The target is a putative pre-16S rRNA nuclease from an Acidimicrobiia bacterium, possibly just one domain of it: MMGRLMGIDYGTKRVGIALSDPTHLIASPLMVCDRETAIDVIAGAVRAHDVESIVIGMPTSLSGEDGPSAAAARAFASEVANTTGLTVEVEDERFTSVLAERSMIESGTKRSDRRKSLDGVAAALILQSYLDRQ

The starting design is a 63-residue minibinder: DDDDDRDFRRFLEALLEFFEKQLEKLRRKIREQGDKASPELYRALETVREIIRTIRDELEEDQ

Modelled complex:
Amino acid sequence: MMGRLMGIDYGTKRVGIALSDPTHLIASPLMVCDRETAIDVIAGAVRAHDVESIVIGMPTSLSGEDGPSAAAARAFASEVANTTGLTVEVEDERFTSVLAERSMIESGTKRSDRRKSLDGVAAALILQSYLDRQ
Amino acid sequence: DDDDDRDFRRFLEALLEFFEKQLEKLRRKIREQGDKASPELYRALETVREIIRTIRDELEEDQ
Repeated sequence: MMGRLMGIDYGTKRVGIALSDPTHLIASPLMVCDRETAIDVIAGAVRAHDVESIVIGMPTSLSGEDGPSAAAARAFASEVANTTGLTVEVEDERFTSVLAERSMIESGTKRSDRRKSLDGVAAALILQSYLDRQ
Repeated sequence: DDDDDRDFRRFLEALLEFFEKQLEKLRRKIREQGDKASPELYRALETVREIIRTIRDELEEDQ
């Protein structure tokens, strides 16, 4: 009986969350929440969806101009691990999600309603990249 | 503005290609498992199909 994996897209204002299926084949978006409440939301989702481990996207210094610094993302990952008791793995966002994140940021103000329909996709891309490497 | 629209369409097209590949991977997994394919695989299949439909609808609305 396998638990799901959770993917996390750590942003400056918002945190994206995705889940895998229990066989760890496909990641799909779950939700987006405010950074300030994200730890509580993640802890609740971990219990509600029987999550067994977490993957967080980690920007590198070369690609993180519009995202949070790697130090902030590492601190967040540590807080998630402490709160949930789960292993938190790191996935390099730069080569998997750069196109998606850049395009979403560049078109955000003009297409805010359409961006909400795609909430959590960056987290799903992060998690899927991790799943595909296993 | 026009560059933003073009970049957003490219983003959606890249996402569509990504999820279409995931759909095919999922279909293959279900075929391989046959009668043993879990309900969760079928739920994942439906979720991916809905994402693809949403992306295609977004691409058509920009026409």

The site on the target is mostly helical. Hydrophobic side chains such as V98, I105, L118, V121 and L125 lie among charged ones, including E101, R111, R115 and D132, and a loop contributes L25 and I26. Every structure and every change in binding described here comes from computation, not experiment. Each round modifies the baseline, meaning the best design so far.

Round 1 makes three replacements: F to Y at position 11 and A to G at position 14, in the binder's first helix, and D to E at position 35, in its loop. The starting design cannot be placed reliably on the target, so the old contacts are unknown. The result is a predicted gain, and all three enter the baseline. Y11 rests against the target's V98, R102 and I105, G14 grazes V98, and E35 makes no lasting contact. The tyrosine looks like an anchor, but the credit cannot be divided.

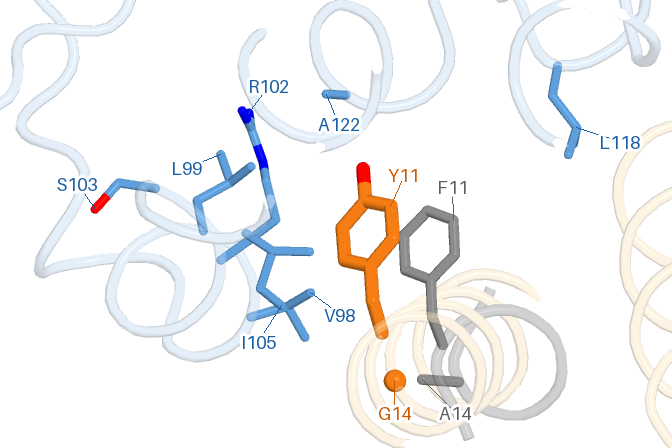
F to Y at position 11 and A to G at position 14, with old side chains gray, new ones orange, and target residues including V98, R102 and I105 blue. In every panel, a dashed line is a polar contact in that particular model; some don't hold up in repeat predictions, and the text doesn't count them.

Round 2 tries F to M at position 8, in the first helix, where the phenylalanine only brushes the target's R111. Predicted binding is about the same, and the baseline stands. The methionine lies against the target's I105 and R115, suggesting that a flexible hydrophobic chain can substitute for the ring.

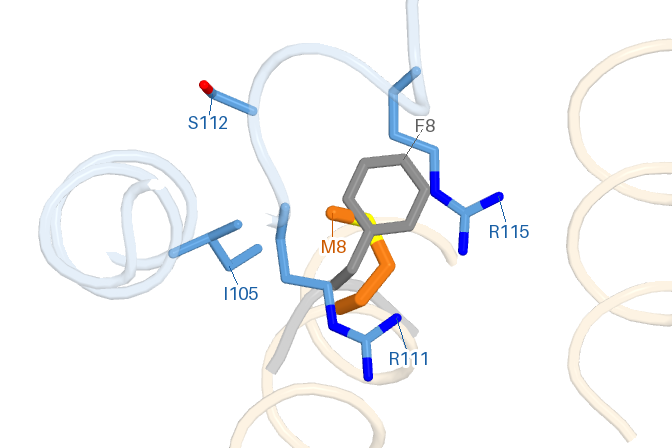
F to M at position 8, with the target's I105, R111 and R115.

The binder's Y11 sits against the target's V98, R102 and I105, and round 3 changes Y to I at position 11. This is expected to hurt, so tyrosine stays. The variant has no reliable placement on the target. A short, branched side chain probably cannot cover the same surface as the aromatic ring.

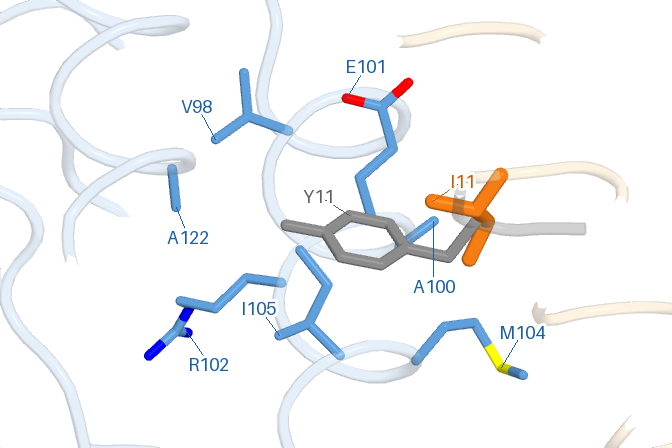
Y to I at position 11, with the target's V98, R102 and I105.

Round 4 changes D to E at position 4, early in the first helix, where the aspartate has no consistent target contact. The variant is expected to be a stronger binder and becomes the baseline. E4 skims the target's I105, G108 and T109, while the binder's Y11 now also meets the target's E101. Extra reach with the same charge may help this end of the helix settle.

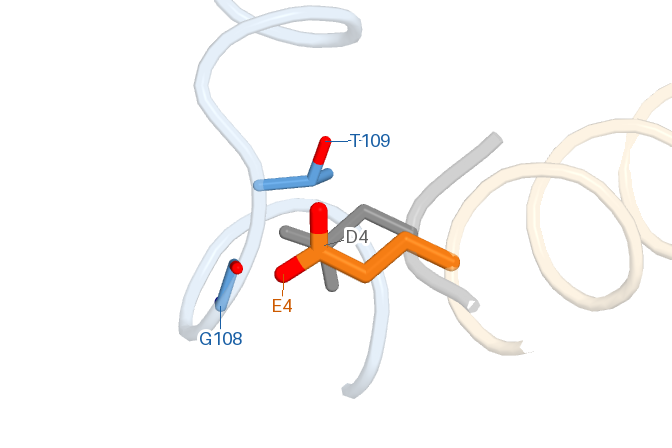
D to E at position 4, with the target's G108 and T109.

Round 5 alters the first helix with F to W at position 8 and F to M at positions 18 and 19. In the current baseline, F8 contacts the target's I105, R115 and L118, F18 its L125, Q128 and S129, and F19 its L125. Together they give a predicted loss and are dropped. On the target, W8 keeps only I105, M18 meets F95, V98 and L125, and M19 meets V121 and L125. A salt bridge to the target's R111 and a hydrogen bond to its D132 also disappear, though some packing is gained elsewhere. No single replacement can be blamed.

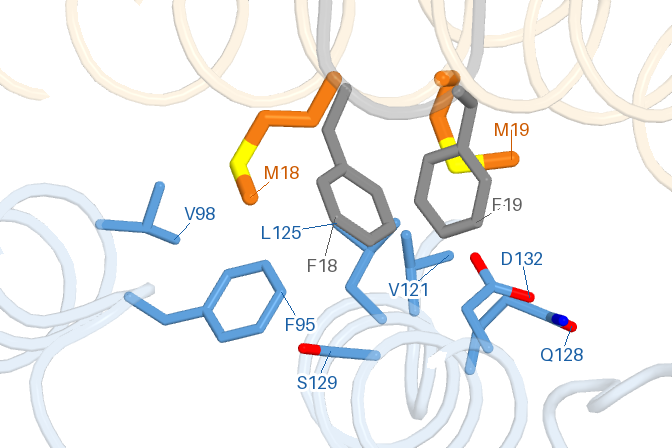
F to M at positions 18 and 19, with the target's F95, V98, V121, L125 and Q128.

In round 6, the replacement is R to A at position 10, a first-helix residue that forms a salt bridge with the target's E101. A weaker binder is expected, and arginine is retained. Alanine hardly reaches E101, and the binder's F8 and Y11 each lose some packing. The charge pair probably helps seat this stretch of helix.

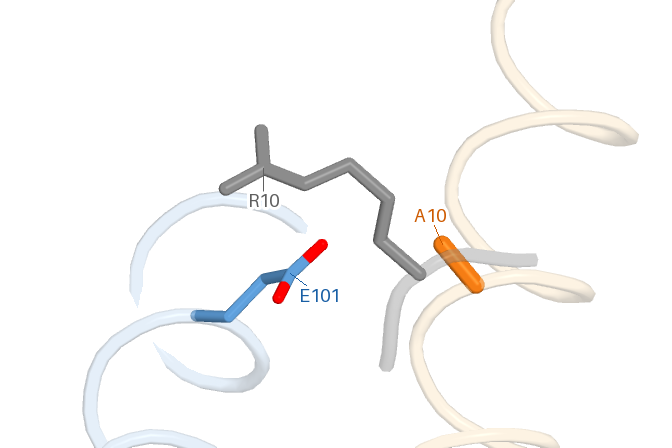
R to A at position 10, with the target's E101.

Round 7 moves to the second helix with E to D at position 58. The glutamate forms a salt bridge with the target's R115, hydrogen-bonds to its S117 and leans on its L118. The replacement is expected to hurt and is not kept. Aspartate still pairs with R115 but loses the other partners, presumably because it is one carbon shorter.

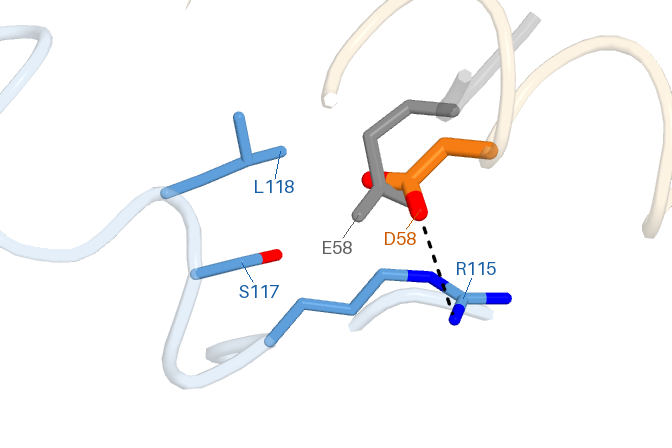
E to D at position 58, with the target's R115, S117 and L118.

Round 8 tests E to F at position 4, where glutamate lightly touches the target's I105, G108 and T109. It brings a predicted loss, so E4 remains. The ring does settle against the target's G108 and R111, so packing alone does not explain the result. An acidic side chain may better suit this arginine-rich part of the target.

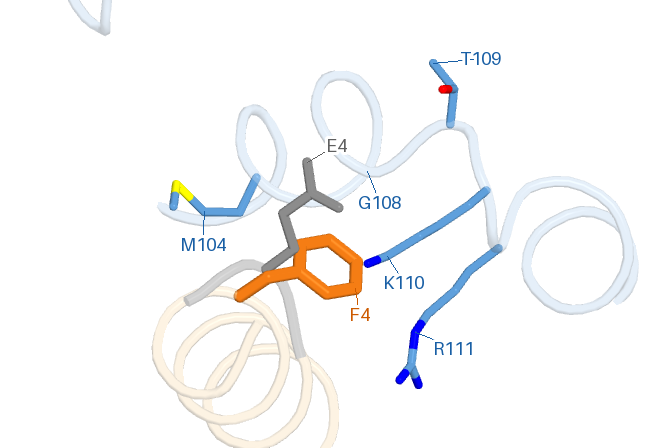
E to F at position 4, with the target's G108, T109 and R111.

Round 9 puts in F to E at position 8, whose ring lies against the target's I105, R115 and L118. This variant is expected to bind more weakly and is set aside. Glutamate only grazes I105. Despite the nearby arginines, the spot seems to favor a hydrophobic group, consistent with methionine being tolerated earlier.

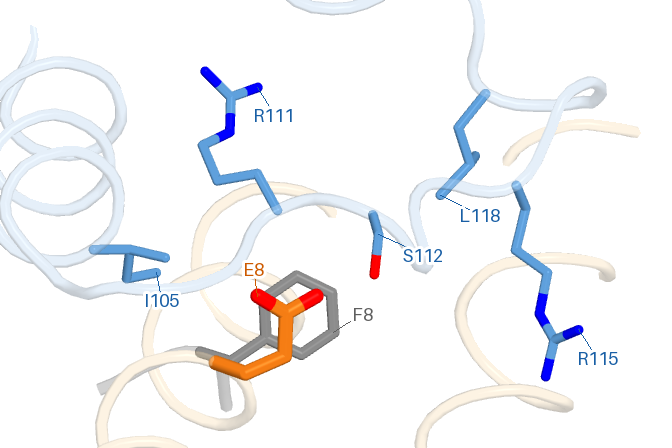
F to E at position 8, with the target's I105, R115 and L118.

Farther along the first helix, the binder's Q22 touches the target's Q128 and hydrogen-bonds to its D132. Round 10 changes Q to A at position 22. The outcome is a predicted loss, leaving the baseline as it was. Alanine merely brushes the target's I26, and likely lacks both the length and the polar group this position uses.

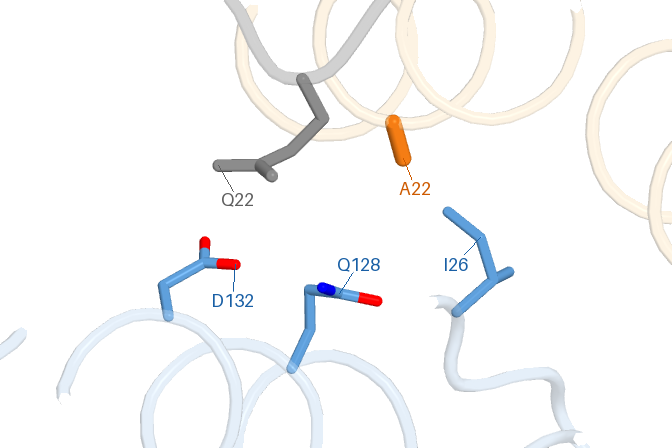
Q to A at position 22, with the target's I26, Q128 and D132.

Round 11 makes K to G at position 29, late in the first helix, where lysine has only slight contact with the target's L25. This is expected to hurt, and lysine stays. Glycine makes a similarly faint contact, while the binder's T54 loses touch with the target's S117. The local contacts explain little, but glycine's flexibility may destabilize the helix.

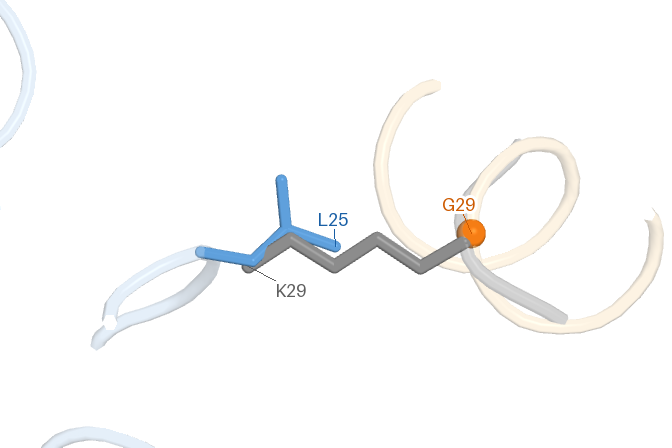
K to G at position 29, with the target's L25 and the old binder overlaid on the new pose.

Round 12 introduces E to P at position 40, near the start of the second helix, where glutamate skims the target's D21, T23 and L25. The replacement is expected to help and joins the baseline. Proline only grazes T23 and L25, so added packing is an unlikely cause. It may stabilize the helix's first turn, or help by removing a negative charge near the target's D21.

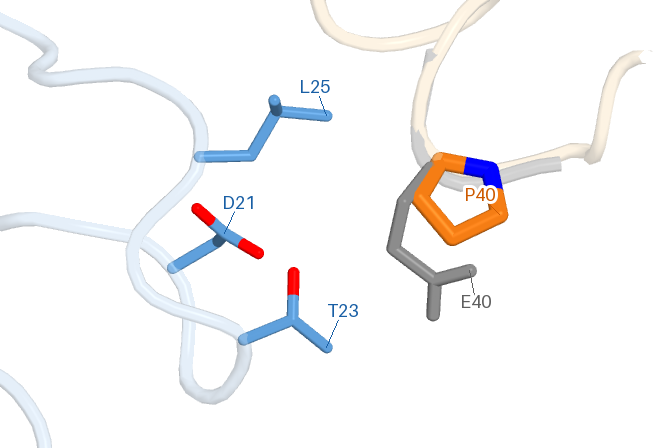
E to P at position 40, with the target's D21, T23 and L25.

Round 13 changes A to V at position 44, where the second helix nestles against the target's L25 and I26. The predicted loss is large, and alanine is kept. The variant can no longer be placed with confidence. Valine's branched side chain may be too bulky for such a close approach.

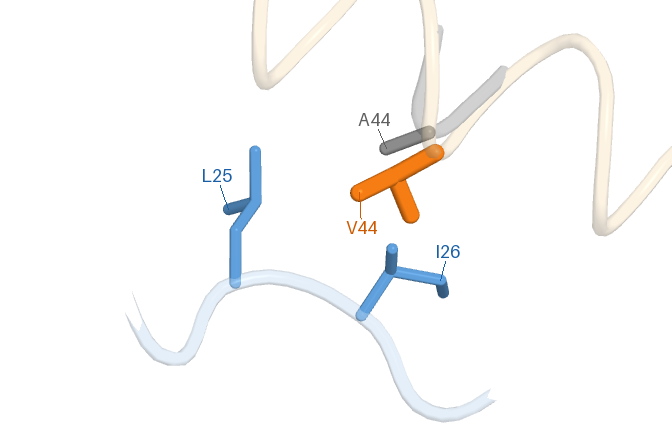
A to V at position 44, with the target's L25 and I26 and the variant overlaid on the earlier design's pose.

In round 14, the replacement is L to F at position 26, a first-helix residue with no persistent target contact. It yields a large predicted gain and a new baseline. The binder's F26 packs against the target's L25 and I26. The larger ring apparently reaches a hydrophobic patch that leucine leaves uncovered.

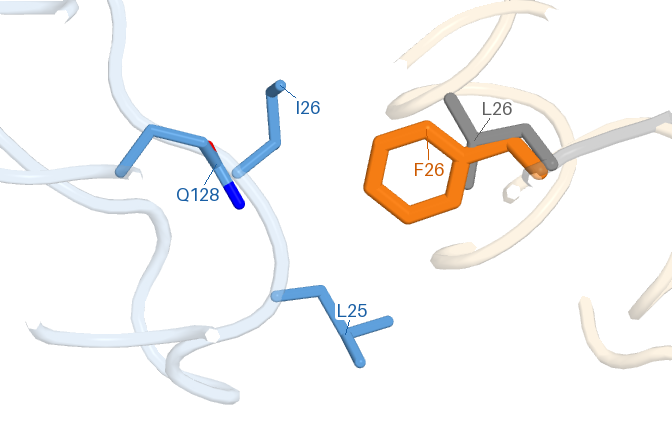
L to F at position 26, with the target's L25, I26 and Q128.

Round 15 follows with F to S at position 26, exchanging the ring that covers the target's L25 and I26. A much weaker binder is expected, so F26 stays. Serine contacts I26 but not L25, and the binder's F8 and L12 lose the target's L118. With leucine also faring far worse than phenylalanine, a broad nonpolar surface seems to be what matters.

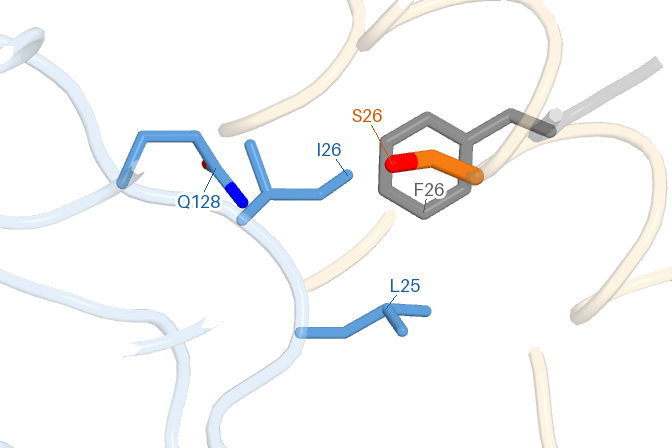
F to S at position 26, with the target's L25, I26 and Q128.

Round 16 tries L to A at position 12, in the first helix, where leucine rests on the target's L118. Predicted binding holds roughly steady, and the baseline keeps leucine. Alanine scarcely reaches L118, but the binder's Y11 and L15 now contact it, which may compensate.

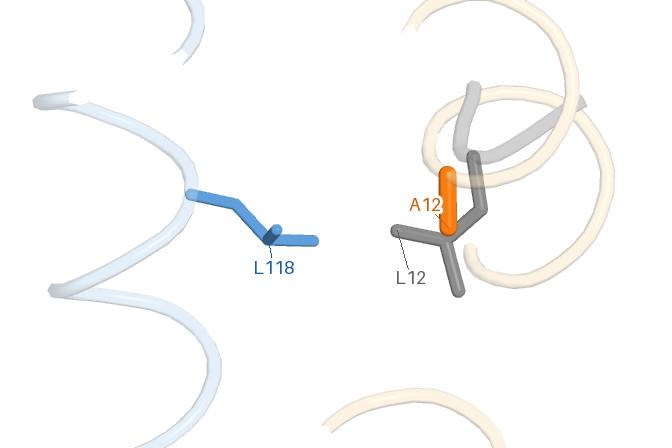
L to A at position 12, with the target's L118.

Round 17 combines L to Y at position 12, F to D at position 18 and E to D at position 61. Beforehand, L12 touches the target's L118, F18 covers its L125, Q128 and S129, and E61, in the second helix, has no regular partner on the target. The combination is expected to hurt badly and is discarded. Y12 meets the target's R115 and L118, D18 keeps only its L125, and D61 stays unengaged. Putting a charge against that leucine is a plausible cause, although this round does not isolate it.

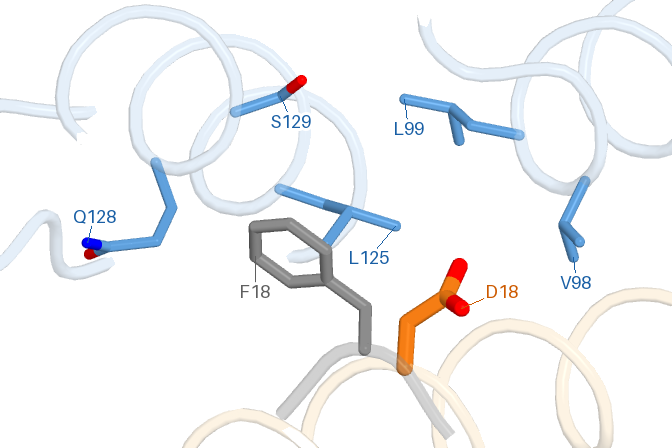
F to D at position 18, with the target's L125, Q128 and S129.

Round 18 tests A to E at position 44, where alanine now sits against the target's I26. The result is a large predicted loss, and the baseline is unchanged. Glutamate loses I26 and just brushes the target's S28, while the binder's F8, L12 and F18 each shed some packing. As with valine, the likely problem is too little room, here perhaps compounded by charge.

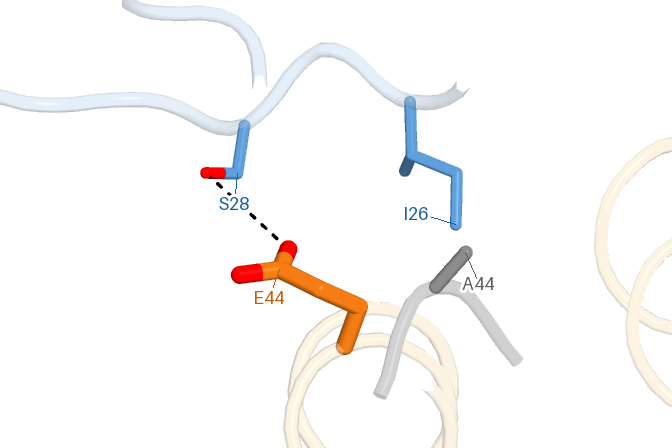
A to E at position 44, with the target's I26 and S28.

The best design carries E4, Y11, G14, F26, E35 and P40. Its modelled interface is confident, and it is expected to be a far stronger binder than the start. Its sequence is: DDDEDRDFRRYLEGLLEFFEKQLEKFRRKIREQGEKASPPLYRALETVREIIRTIRDELEEDQ

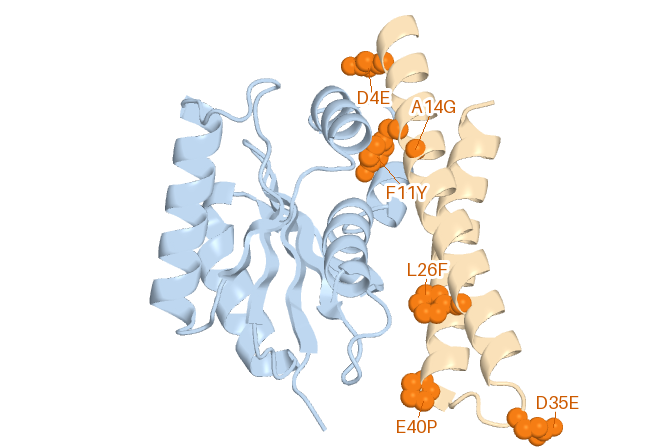
The final complex, with the target pale blue, the binder pale orange, and side chains that differ from the start as orange spheres.

For this target, the predictions favor a first helix with a largely aromatic face. That means a hydrophobic F or M at position 8 by the target's I105, tyrosine at 11 across its V98, R102 and I105, and phenylalanine at 26 on its L25 and I26. Phenylalanines at 18 and 19 cover the target's L125, though they were replaced only in combinations. In the second helix, position 44 is best kept as small as alanine, and proline suits position 40.

Around that core, the predictions favor polar side chains long enough to reach their partners: the binder's R10 to the target's E101, Q22 to its D132, and E58 to its S117. Glutamate is also preferred at position 4, while position 12 tolerates alanine. They argue against shortening those polar side chains, placing acids on the hydrophobic face, shrinking positions 11 or 26, putting glycine at 29, or adding bulk at 44.